# Antibody Fv design against a Ner winged helix-turn-helix DNA-binding domain-containing protein

Target, from Alphaproteobacteria: MVLDLDRHGMIVTRLAAKGITLSQIAREIDRTRGLITSVSQGHYRSRRVEEAIAAHLDCCPPDIWPDRYDDEENT

Starting Fv, numbered sequentially along each chain: VH: QVHLEESGGGLVKPGGSLRLSCVASGFTFSDYEMSWIRQAPGKGLEWLSYISARGKVTSNADSMKGRFTISRDNARSSLYLQVHSLRVEDTAVYYCARGEGEEGPIDEPFDHWGQGTLVTVSS VL: QSALTQPPSASGTPGQRVTISCSGSSSFIRRRPIHWYQQLPGTAPKLLIYSNNKRPSGVPDRFSGSRSGTSASLAISGLRSEDEADYYCAADKDIFGAVVFGTGTKVTVL

The predicted pose of the binder on its target:
């Protein structure tokens, strides 16, 4: 898991262009805003949070975080 | 260390009601979303209901709407499933399972399950 | 329709490799992570693989997961008698906690 604050900034900017804040997403799924921010930045993984962000950006989580959703066999 | 223990199952007649309980220990219960999942004898797993960590969001499988109500009491580290209008096809082992948490590595879905409690619906 | 379909059974002898498929509609499964659960006879399910190919702590590396398009696979290498169990794939259905379980596969060790 790798921090990517540039990607985080783009996510926040894209959400803001749609009138959506990380706090609104936090309330929608009943998670803390700190967790939403941390998942967006790459400190933590959460499928729930990643799916919620992607839904508001009208895409799927691998479109935002291809590095987190590797479909290739690794084992 | 993480432990979930279901109770409240038993024999009930069609049309009856039960309240299933799941007591949690070994982790901060109020940080974790929870689900109920059931398994009819000889059948597969069926997700039933979900509740968010603070209880503000719930959802139910479409087949259970109006009959099953999930709730939680975070002060008692307890999860509940109220089941009404029971039918023979509701006969199953009912499991509680832990979902995502708020801190640490939190993305392991249903990483801990209880032992299950058997509900038998029969005349 | 959005159900995850698995073969009802699979078998092998000790030491062999057994694979189990999990498939669904392309619109549902295409970009959803797949998880796998092992259920030993008479016990609760146990998380075996999550997010296509990740193993929780304590799961042996002879269990592996992979994904190609609309299909996912669980592989059990070096099959042992204690691997005789039912195996279920699963995926999140929505952002509000709904989950779809696969139809289940009974693995028999001969």
């Amino acid at each position: 898991m790798v921090l990517d604050l540039d990607r985080h900034g783009m996510i926040v900017t894209r959400l803001a262009a749609k009138g959506i804040t990380l706090s609104q997403i936090a309330r929608e799924i009943d998670r803390t805003r700190g967790l939403i921010t941390s998942v967006s930045q790459g400190h933590y993984r959460s499928r729930r949070v990643e799916e919620a962000i992607a839904a508001h950006l009208d895409c799927c989580p691998p479109d935002i975080w291809p590095d987190r959703y590797d479909d290739e066999e690794n084992t | 260390q993480v432990h979930l223990e279901e109770s409240g199952g038993g024999l009930v007649k069609p049309g009856g009601s039960l309240r299933l309980s799941c007591v949690a220990s070994g982790f901060t219960f109020s940080d974790y979303e929870m689900s109920w999942i059931r398994q009819a004898p000889g059948k597969g797993l069926e997700w039933l209901s979900y509740i968010s960590a603070r209880g503000k969001v719930t959802s139910n499988a479409d087949s259970m709407k109006g009959r099953f109500t999930i709730s939680r009491d975070n002060a008692r580290s307890s999860l509940y499933l109220q089941v009404h209008s029971l039918r023979v096809e509701d006969t199953a082992v009912y499991y509680c399972a832990r979902g995502e948490g708020e801190e640490g590595p939190i993305d392991e879905p249903f990483d801990h399950w209880g032992q299950g409690t058997l509900v038998t619906v029969s005349s | 329709q959005s159900a995850l379909t698995q073969p009802p059974s699979a078998s092998g002898t000790p030491g062999q490799r057994v694979t189990i498929s999990c498939s669904g509609s392309s619109s549902f499964i295409r970009r959803r992570p797949i998880h796998w659960y092992q259920q030993l006879p008479g016990t609760a399910p146990k998380l075996l693989i999550y997010s296509n190919n990740k193993r929780p702590s304590g799961v042996p590396d002879r269990f592996s997961g992979s994904r190609s398009g609309t299909s996912a696979s669980l592989a059990i290498s070096g099959l042992r008698s204690e691997d005789e169990a039912d195996y279920y794939c699963a995926a999140d259905k929505d952002i509000f906690g709904a989950v779809v379980f696969g139809t289940g596969t009974k693995v028999t060790v001969l």

All structures and outcomes here were computed, and none was checked by experiment.

## The light-chain loops and the flank of CDR-H3

The first candidate combined light-chain R31I and P33K in CDR-L1, where Arg31 lay against target Cys60 and Pro33 against target Tyr69. It was a poorer predicted binder than the starting design. Both contacts survived, and Lys33 hydrogen-bonded to the backbone of target Arg68, but its positive charge sat near target Arg45, a possible source of repulsion.

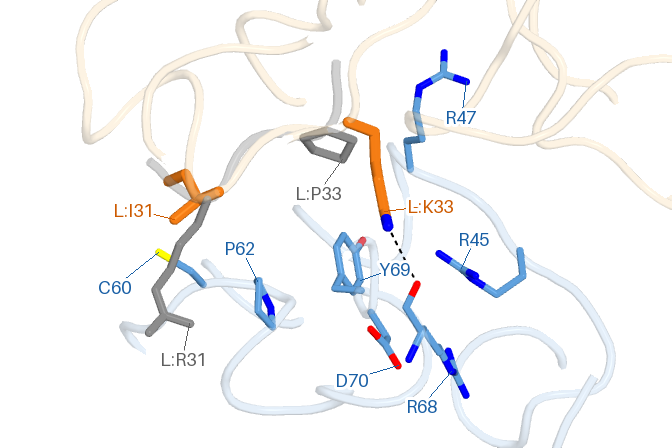
Light-chain R31I and P33K near target Arg45, Cys60, Arg68 and Tyr69, with old side chains gray, new ones orange and target residues blue. Dashes in these pictures mark polar contacts in a single prediction; some don't hold up in repeat predictions, and the text doesn't count them.

Heavy-chain G104S changed a glycine that grazed target Tyr44, while light-chain H35F replaced a histidine resting on target Arg47. Predicted binding was essentially unchanged, and the starting design stayed. Ser104 found no lasting contact, and Phe35 met the same arginine, suggesting that either ring could serve.

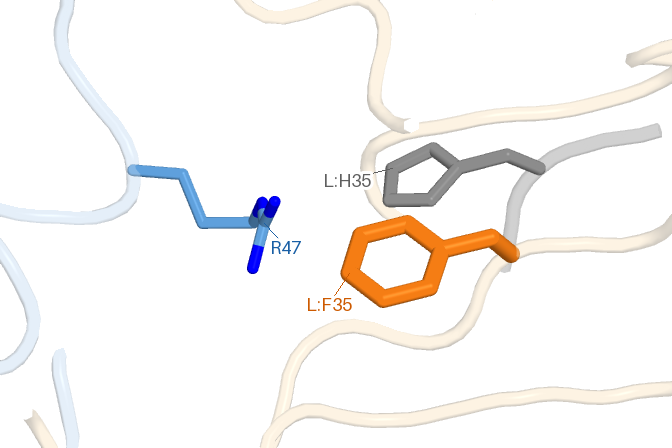
Light-chain H35F beside target Arg47.

Heavy-chain D107L came with light-chain P33L. Asp107 touched target Arg45 and hydrogen-bonded through its backbone to target Arg47, and Pro33 leaned on target Tyr69. This candidate was a better predicted binder and became the working design. The leucines packed against target Arg45 and Tyr69 respectively, the backbone bond was absent, and light-chain Asp92 gained a salt bridge to target Arg48. Leucine may suit the nonpolar stem of an arginine and the face of a tyrosine, though neither swap was tested alone.

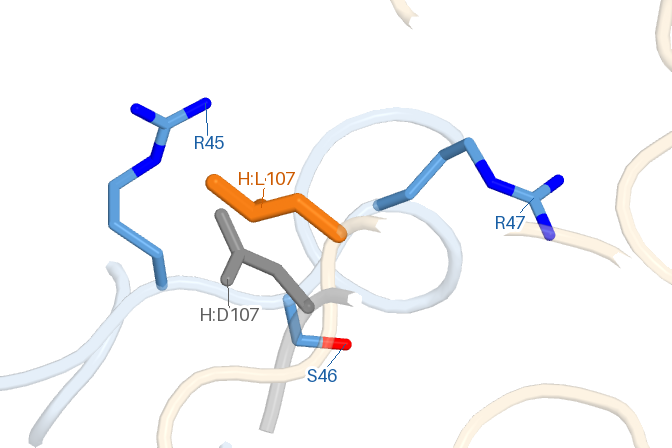
Heavy-chain D107L with target Arg45, Ser46 and Arg47.

Next, heavy-chain L107F replaced the leucine on target Arg45, and light-chain G97I replaced a glycine just within reach of target Arg48. The result was a much poorer predicted binder. Phe107 extended to target Ser46, but heavy-chain Glu100 lost its salt bridge to target Arg31, and packing on target Ile29 disappeared. Bulk at either position may have disturbed the neighboring loops.

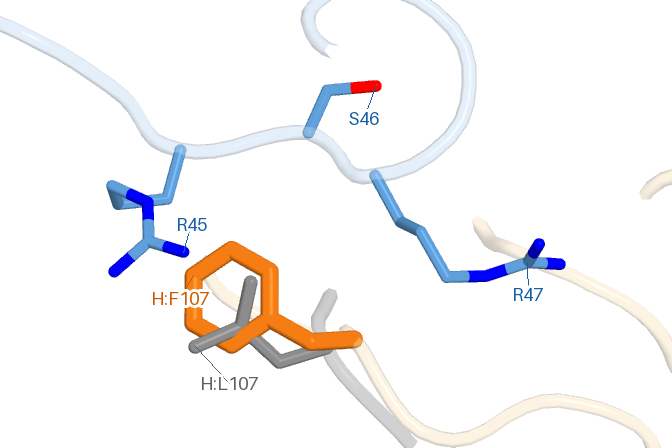
Heavy-chain L107F with target Arg45, Ser46 and Arg47.

Light-chain L33P restored the proline by target Tyr69, alongside light-chain D92L, at an aspartate that paired with target Arg47 and Arg48 despite lying near target Glu51. Together they made a far poorer predicted binder, with no reliable placement on the target. Since the starting design had docked with Pro33, losing the charge of Asp92 was the likelier cause.

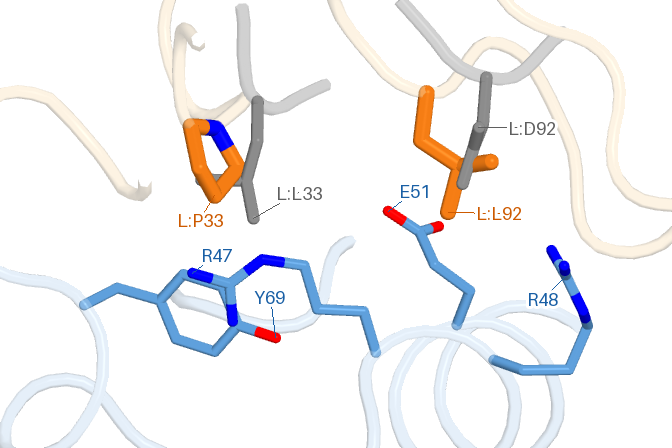
Light-chain L33P and D92L near target Arg47, Arg48, Glu51 and Tyr69.

## The loop margins and CDR-H2

Light-chain R30P and D94E altered residues that only brushed target Cys60 and Arg48, respectively. Predicted binding fell sharply. Pro30 skimmed target Pro62, Glu94 held no contact, and the Fv shifted, taking light-chain Ile95 and Phe96 off target Glu28, Ile29 and Ala52. The original residues may have mattered more for loop shape than for contact.

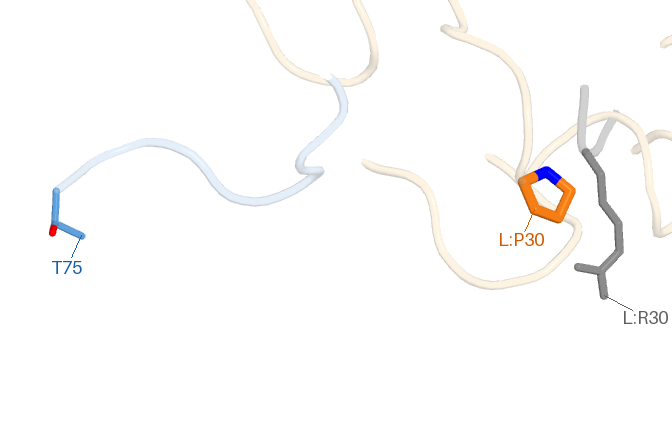
Light-chain R30P with target Thr75.

Heavy-chain Gly101 had no consistent target partner, and light-chain Asp94 sat at the fringe of target Arg48. Swapping them, as G101V and D94G, gave a much poorer predicted binder. No trustworthy complex emerged, and the old contacts did not explain why. Removing a glycine from one loop and adding one to another could have changed their conformations.

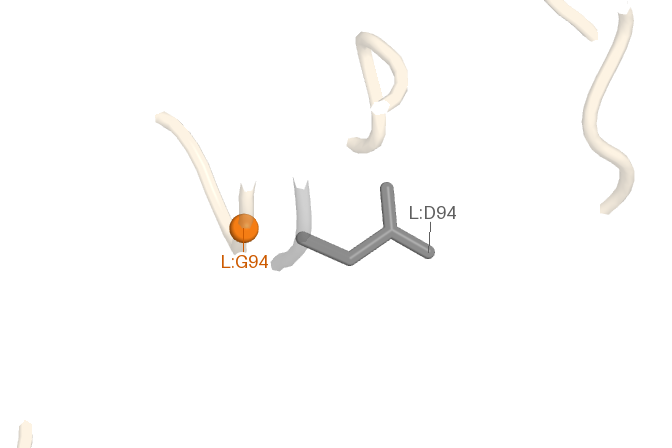
Light-chain D94G, with no target residue near enough to draw.

In CDR-H3, heavy-chain I106L changed a residue without steady contacts, and heavy-chain P109A removed a proline lying against target Arg47. This too was a far poorer predicted binder. Ala109 lost that contact, Leu106 only grazed the target around Tyr44, and the binding orientation moved. The proline ring may have both braced the loop and supported the arginine.

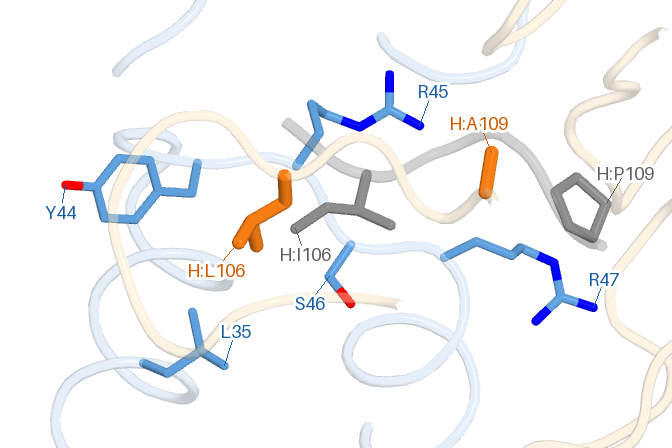
Heavy-chain I106L and P109A near target Leu35, Tyr44, Arg45, Ser46 and Arg47.

Heavy-chain R54Y replaced a CDR-H2 arginine that formed a salt bridge with target Asp30, and light-chain I95V shortened a side chain touching target Ile29 and Ala52. The working design remained the better predicted binder. Tyr54 still met target Asp30 but could not pair with its charge. Val95 touched target Glu51 and Ala52 and bonded through its backbone to target Arg48, yet left Ile29. Either loss could have accounted for the decline.

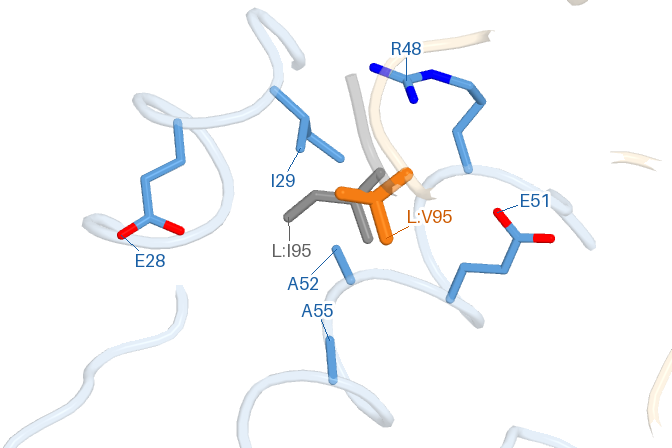
Light-chain I95V among target Glu28, Ile29, Arg48, Glu51 and Ala52.

## CDR-H3 and the heavy-chain acids

Heavy-chain P105M was a single swap at a proline that scarcely reached target Tyr44. It yielded a better predicted binder and was carried forward. Met105 packed against target Met1, Tyr44 and Arg45, while light-chain Leu33 and Ser51 gained contacts with target Pro61 and Tyr69, respectively. The longer, flexible side chain probably covered surface that proline could not, and the freed backbone may also have helped.

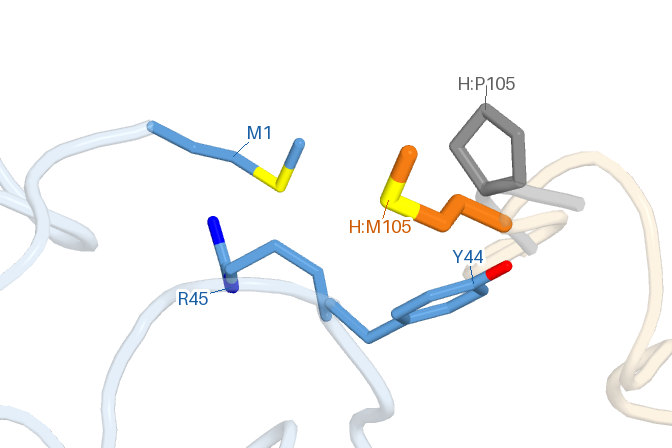
Heavy-chain P105M with target Met1, Tyr44 and Arg45.

Heavy-chain E33D shortened the CDR-H1 acid bridging target Arg31 and Arg48, and heavy-chain E103K reversed a charge that had no stable partner. The pair was a better predicted binder and entered the working design. Asp33 kept both salt bridges, and Lys103 lightly touched target Leu35 and Tyr44. Target Arg48 exchanged its bridge to light-chain Asp92 for hydrogen bonds with heavy-chain Tyr50 and the backbone of light-chain Ile95. The shorter acid may have seated that arginine better, but its share of the gain was not isolated.

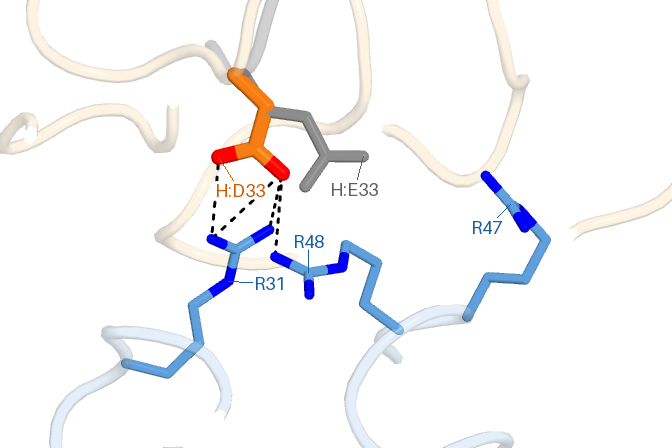
Heavy-chain E33D with target Arg31, Arg47 and Arg48.

Heavy-chain Leu107 now rested on target Arg45 and Ser46 and made a backbone hydrogen bond to target Arg47. On its own, L107P produced a poorer predicted binder. Pro107 touched only target Arg47. Proline lacks both leucine's reach and a backbone NH, which plausibly explained the lost packing and bond.

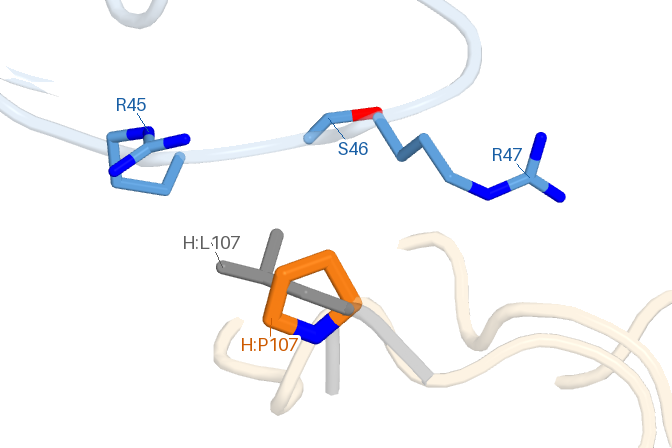
Heavy-chain L107P with target Arg45, Ser46 and Arg47.

Heavy-chain D33N neutralized the partner of target Arg31 and Arg48, while heavy-chain S52T added a methyl group to a serine hydrogen-bonded to target Asp30. The candidate was a far poorer predicted binder and could not be docked with confidence. Asparagine is about the size of aspartate, so the missing charge was a natural suspect, although Thr52 may also have crowded its site.

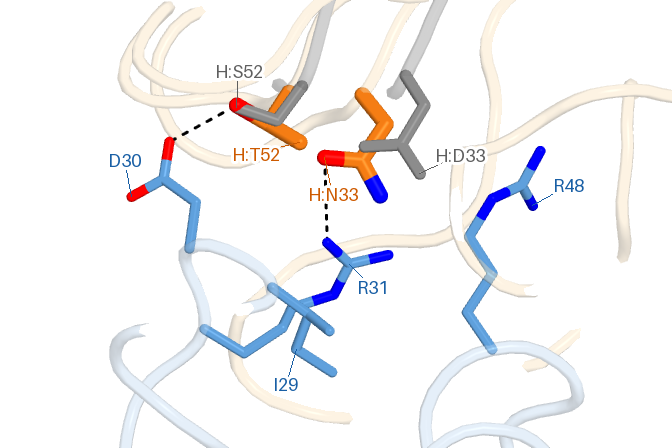
Heavy-chain D33N and S52T near target Ile29, Asp30, Arg31 and Arg48.

Heavy-chain E100R was paired with light-chain F96Q. Glu100 formed a salt bridge with target Arg31 and hydrogen bonds to target Ser46 and the backbone of Arg47 and Arg48, while Phe96 lay against target Glu28. Predicted binding dropped steeply, leaving the position of the Fv uncertain. A positive charge among these arginines would be expected to repel them, and losing the Phe96 ring may have added to the cost.

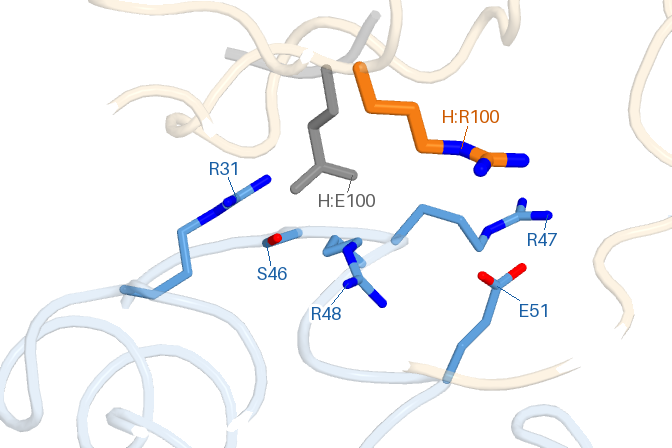
Heavy-chain E100R among target Arg31, Ser46, Arg47, Arg48 and Glu51.

## Target Arg47 and the light-chain side

Heavy-chain P109W enlarged the residue against target Arg47, and light-chain I95M changed one nestled among target Glu28, Ile29 and Ala52. A much poorer predicted binder resulted. Both kept their contacts, and Met95 added target Glu51, but light-chain Leu33 left target Arg47 and light-chain Arg31 lost a salt bridge to target Asp58. Tryptophan may have pushed CDR-L1 aside.

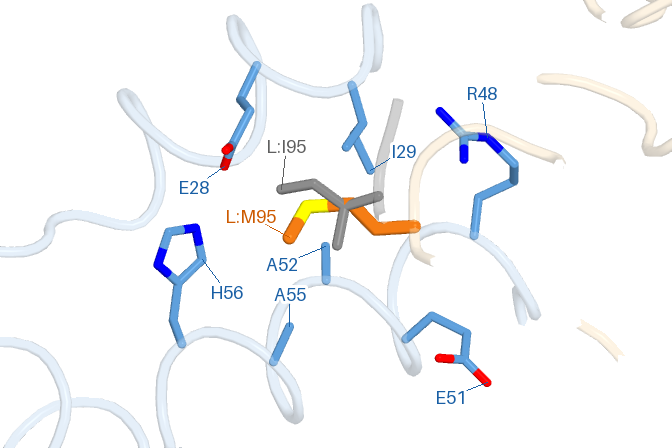
Light-chain I95M among target Glu28, Ile29, Arg48, Glu51 and Ala52.

Light-chain N53D altered an asparagine bonded to the backbone of target Asp70, and light-chain F96Y added a hydroxyl to the ring on target Glu28. The candidate was neither a better nor a poorer predicted binder, and was not adopted. Tyr96 preserved the packing, while Asp53 sat by the like charge of target Asp71. This edge seemed tolerant, unless opposing effects canceled.

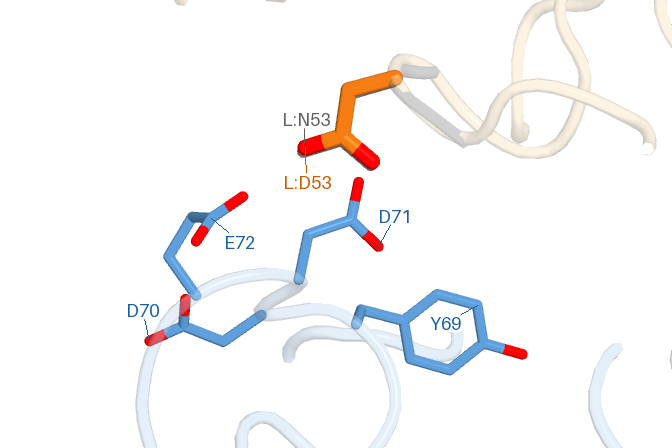
Light-chain N53D near target Tyr69, Asp70, Asp71 and Glu72.

Heavy-chain P109W, at the proline on target Arg47, was also tried with light-chain R31V, at the arginine paired with target Asp58. They made a markedly poorer predicted binder. Trp109 hardly reached target Arg47, heavy-chain Leu107 lost its bond to that residue, and Val31 touched target Cys59 with no salt bridge. Both tryptophan candidates had lost the Asp58 pairing, so bulk and lost charge could not be separated as causes.

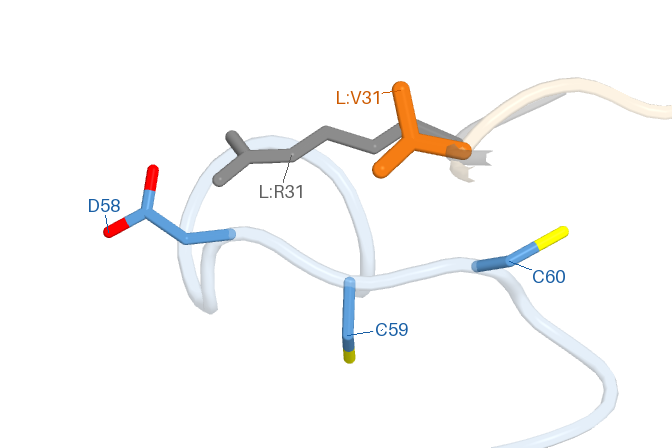
Light-chain R31V near target Asp58, Cys59 and Cys60.

Light-chain L33N replaced a leucine now surrounded by target Arg47, Glu51, Pro61, Pro62 and Tyr69, and light-chain N52R replaced an asparagine on the edge of target Pro62. This was a far poorer predicted binder. Asn33 hydrogen-bonded to target Glu51 and Arg52 to the backbone of target Tyr69, but the leucine's packing vanished. The new polar bonds apparently could not make up for that nonpolar contact.

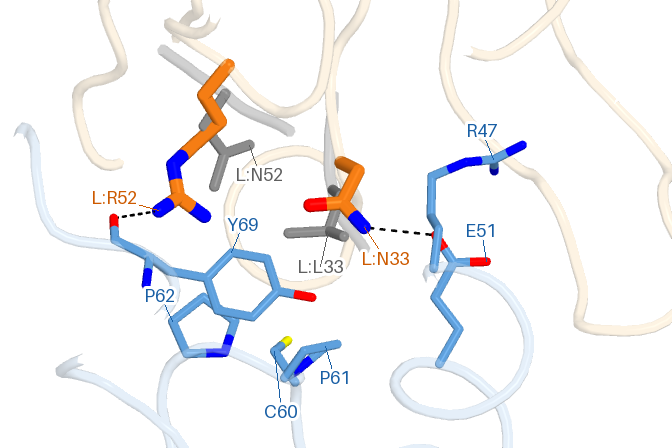
Light-chain L33N and N52R near target Arg47, Glu51, Pro61, Pro62 and Tyr69.

## The complete interface

The best design carried heavy-chain E33D, E103K, P105M and D107L with light-chain P33L. It was a far better predicted binder than the starting Fv, and its interface was modeled with confidence. In this complex, the steady contact of heavy-chain Met105 was a backbone-to-backbone hydrogen bond with target Arg45, which proline could not have donated.

Its sequence: VH: QVHLEESGGGLVKPGGSLRLSCVASGFTFSDYDMSWIRQAPGKGLEWLSYISARGKVTSNADSMKGRFTISRDNARSSLYLQVHSLRVEDTAVYYCARGEGEKGMILEPFDHWGQGTLVTVSS VL: QSALTQPPSASGTPGQRVTISCSGSSSFIRRRLIHWYQQLPGTAPKLLIYSNNKRPSGVPDRFSGSRSGTSASLAISGLRSEDEADYYCAADKDIFGAVVFGTGTKVTVL

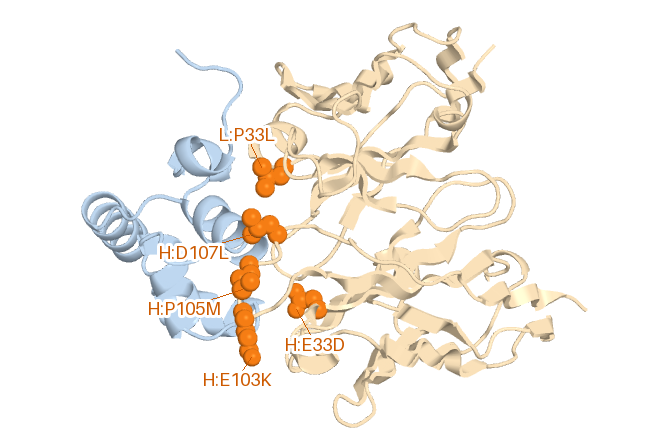
The final complex, with the target pale blue, the binder pale orange and side chains that differ from the start as orange spheres.

## What the target asks of a binder

The predictions favored acids facing target Arg31, Arg47 and Arg48, supplied by heavy-chain Asp33 and Glu100 and light-chain Asp92. They also favored arginines at heavy-chain 54 and light-chain 31, opposite target Asp30 and Asp58, with heavy-chain Ser52 hydrogen-bonding to the former.

Around these charges, the preference was for moderately sized nonpolar side chains: light-chain Leu33 by target Pro61, Pro62 and Tyr69, heavy-chain Met105 and Leu107 along target Arg45, heavy-chain Pro109 against target Arg47, and light-chain Ile95 on target Ile29 and Ala52. Either ring tried at light-chain 35 or 96 appeared acceptable.

The predictions argued against neutralizing or reversing the central acids, putting a polar residue at light-chain 33, using proline at heavy-chain 105 or 107, or adding large aromatics at heavy-chain 107 or 109. They also called for caution at loop residues with little target contact, such as light-chain Asp94. Most of these lessons came from paired swaps, and only the preferences for methionine and leucine over proline at heavy-chain 105 and 107 were isolated.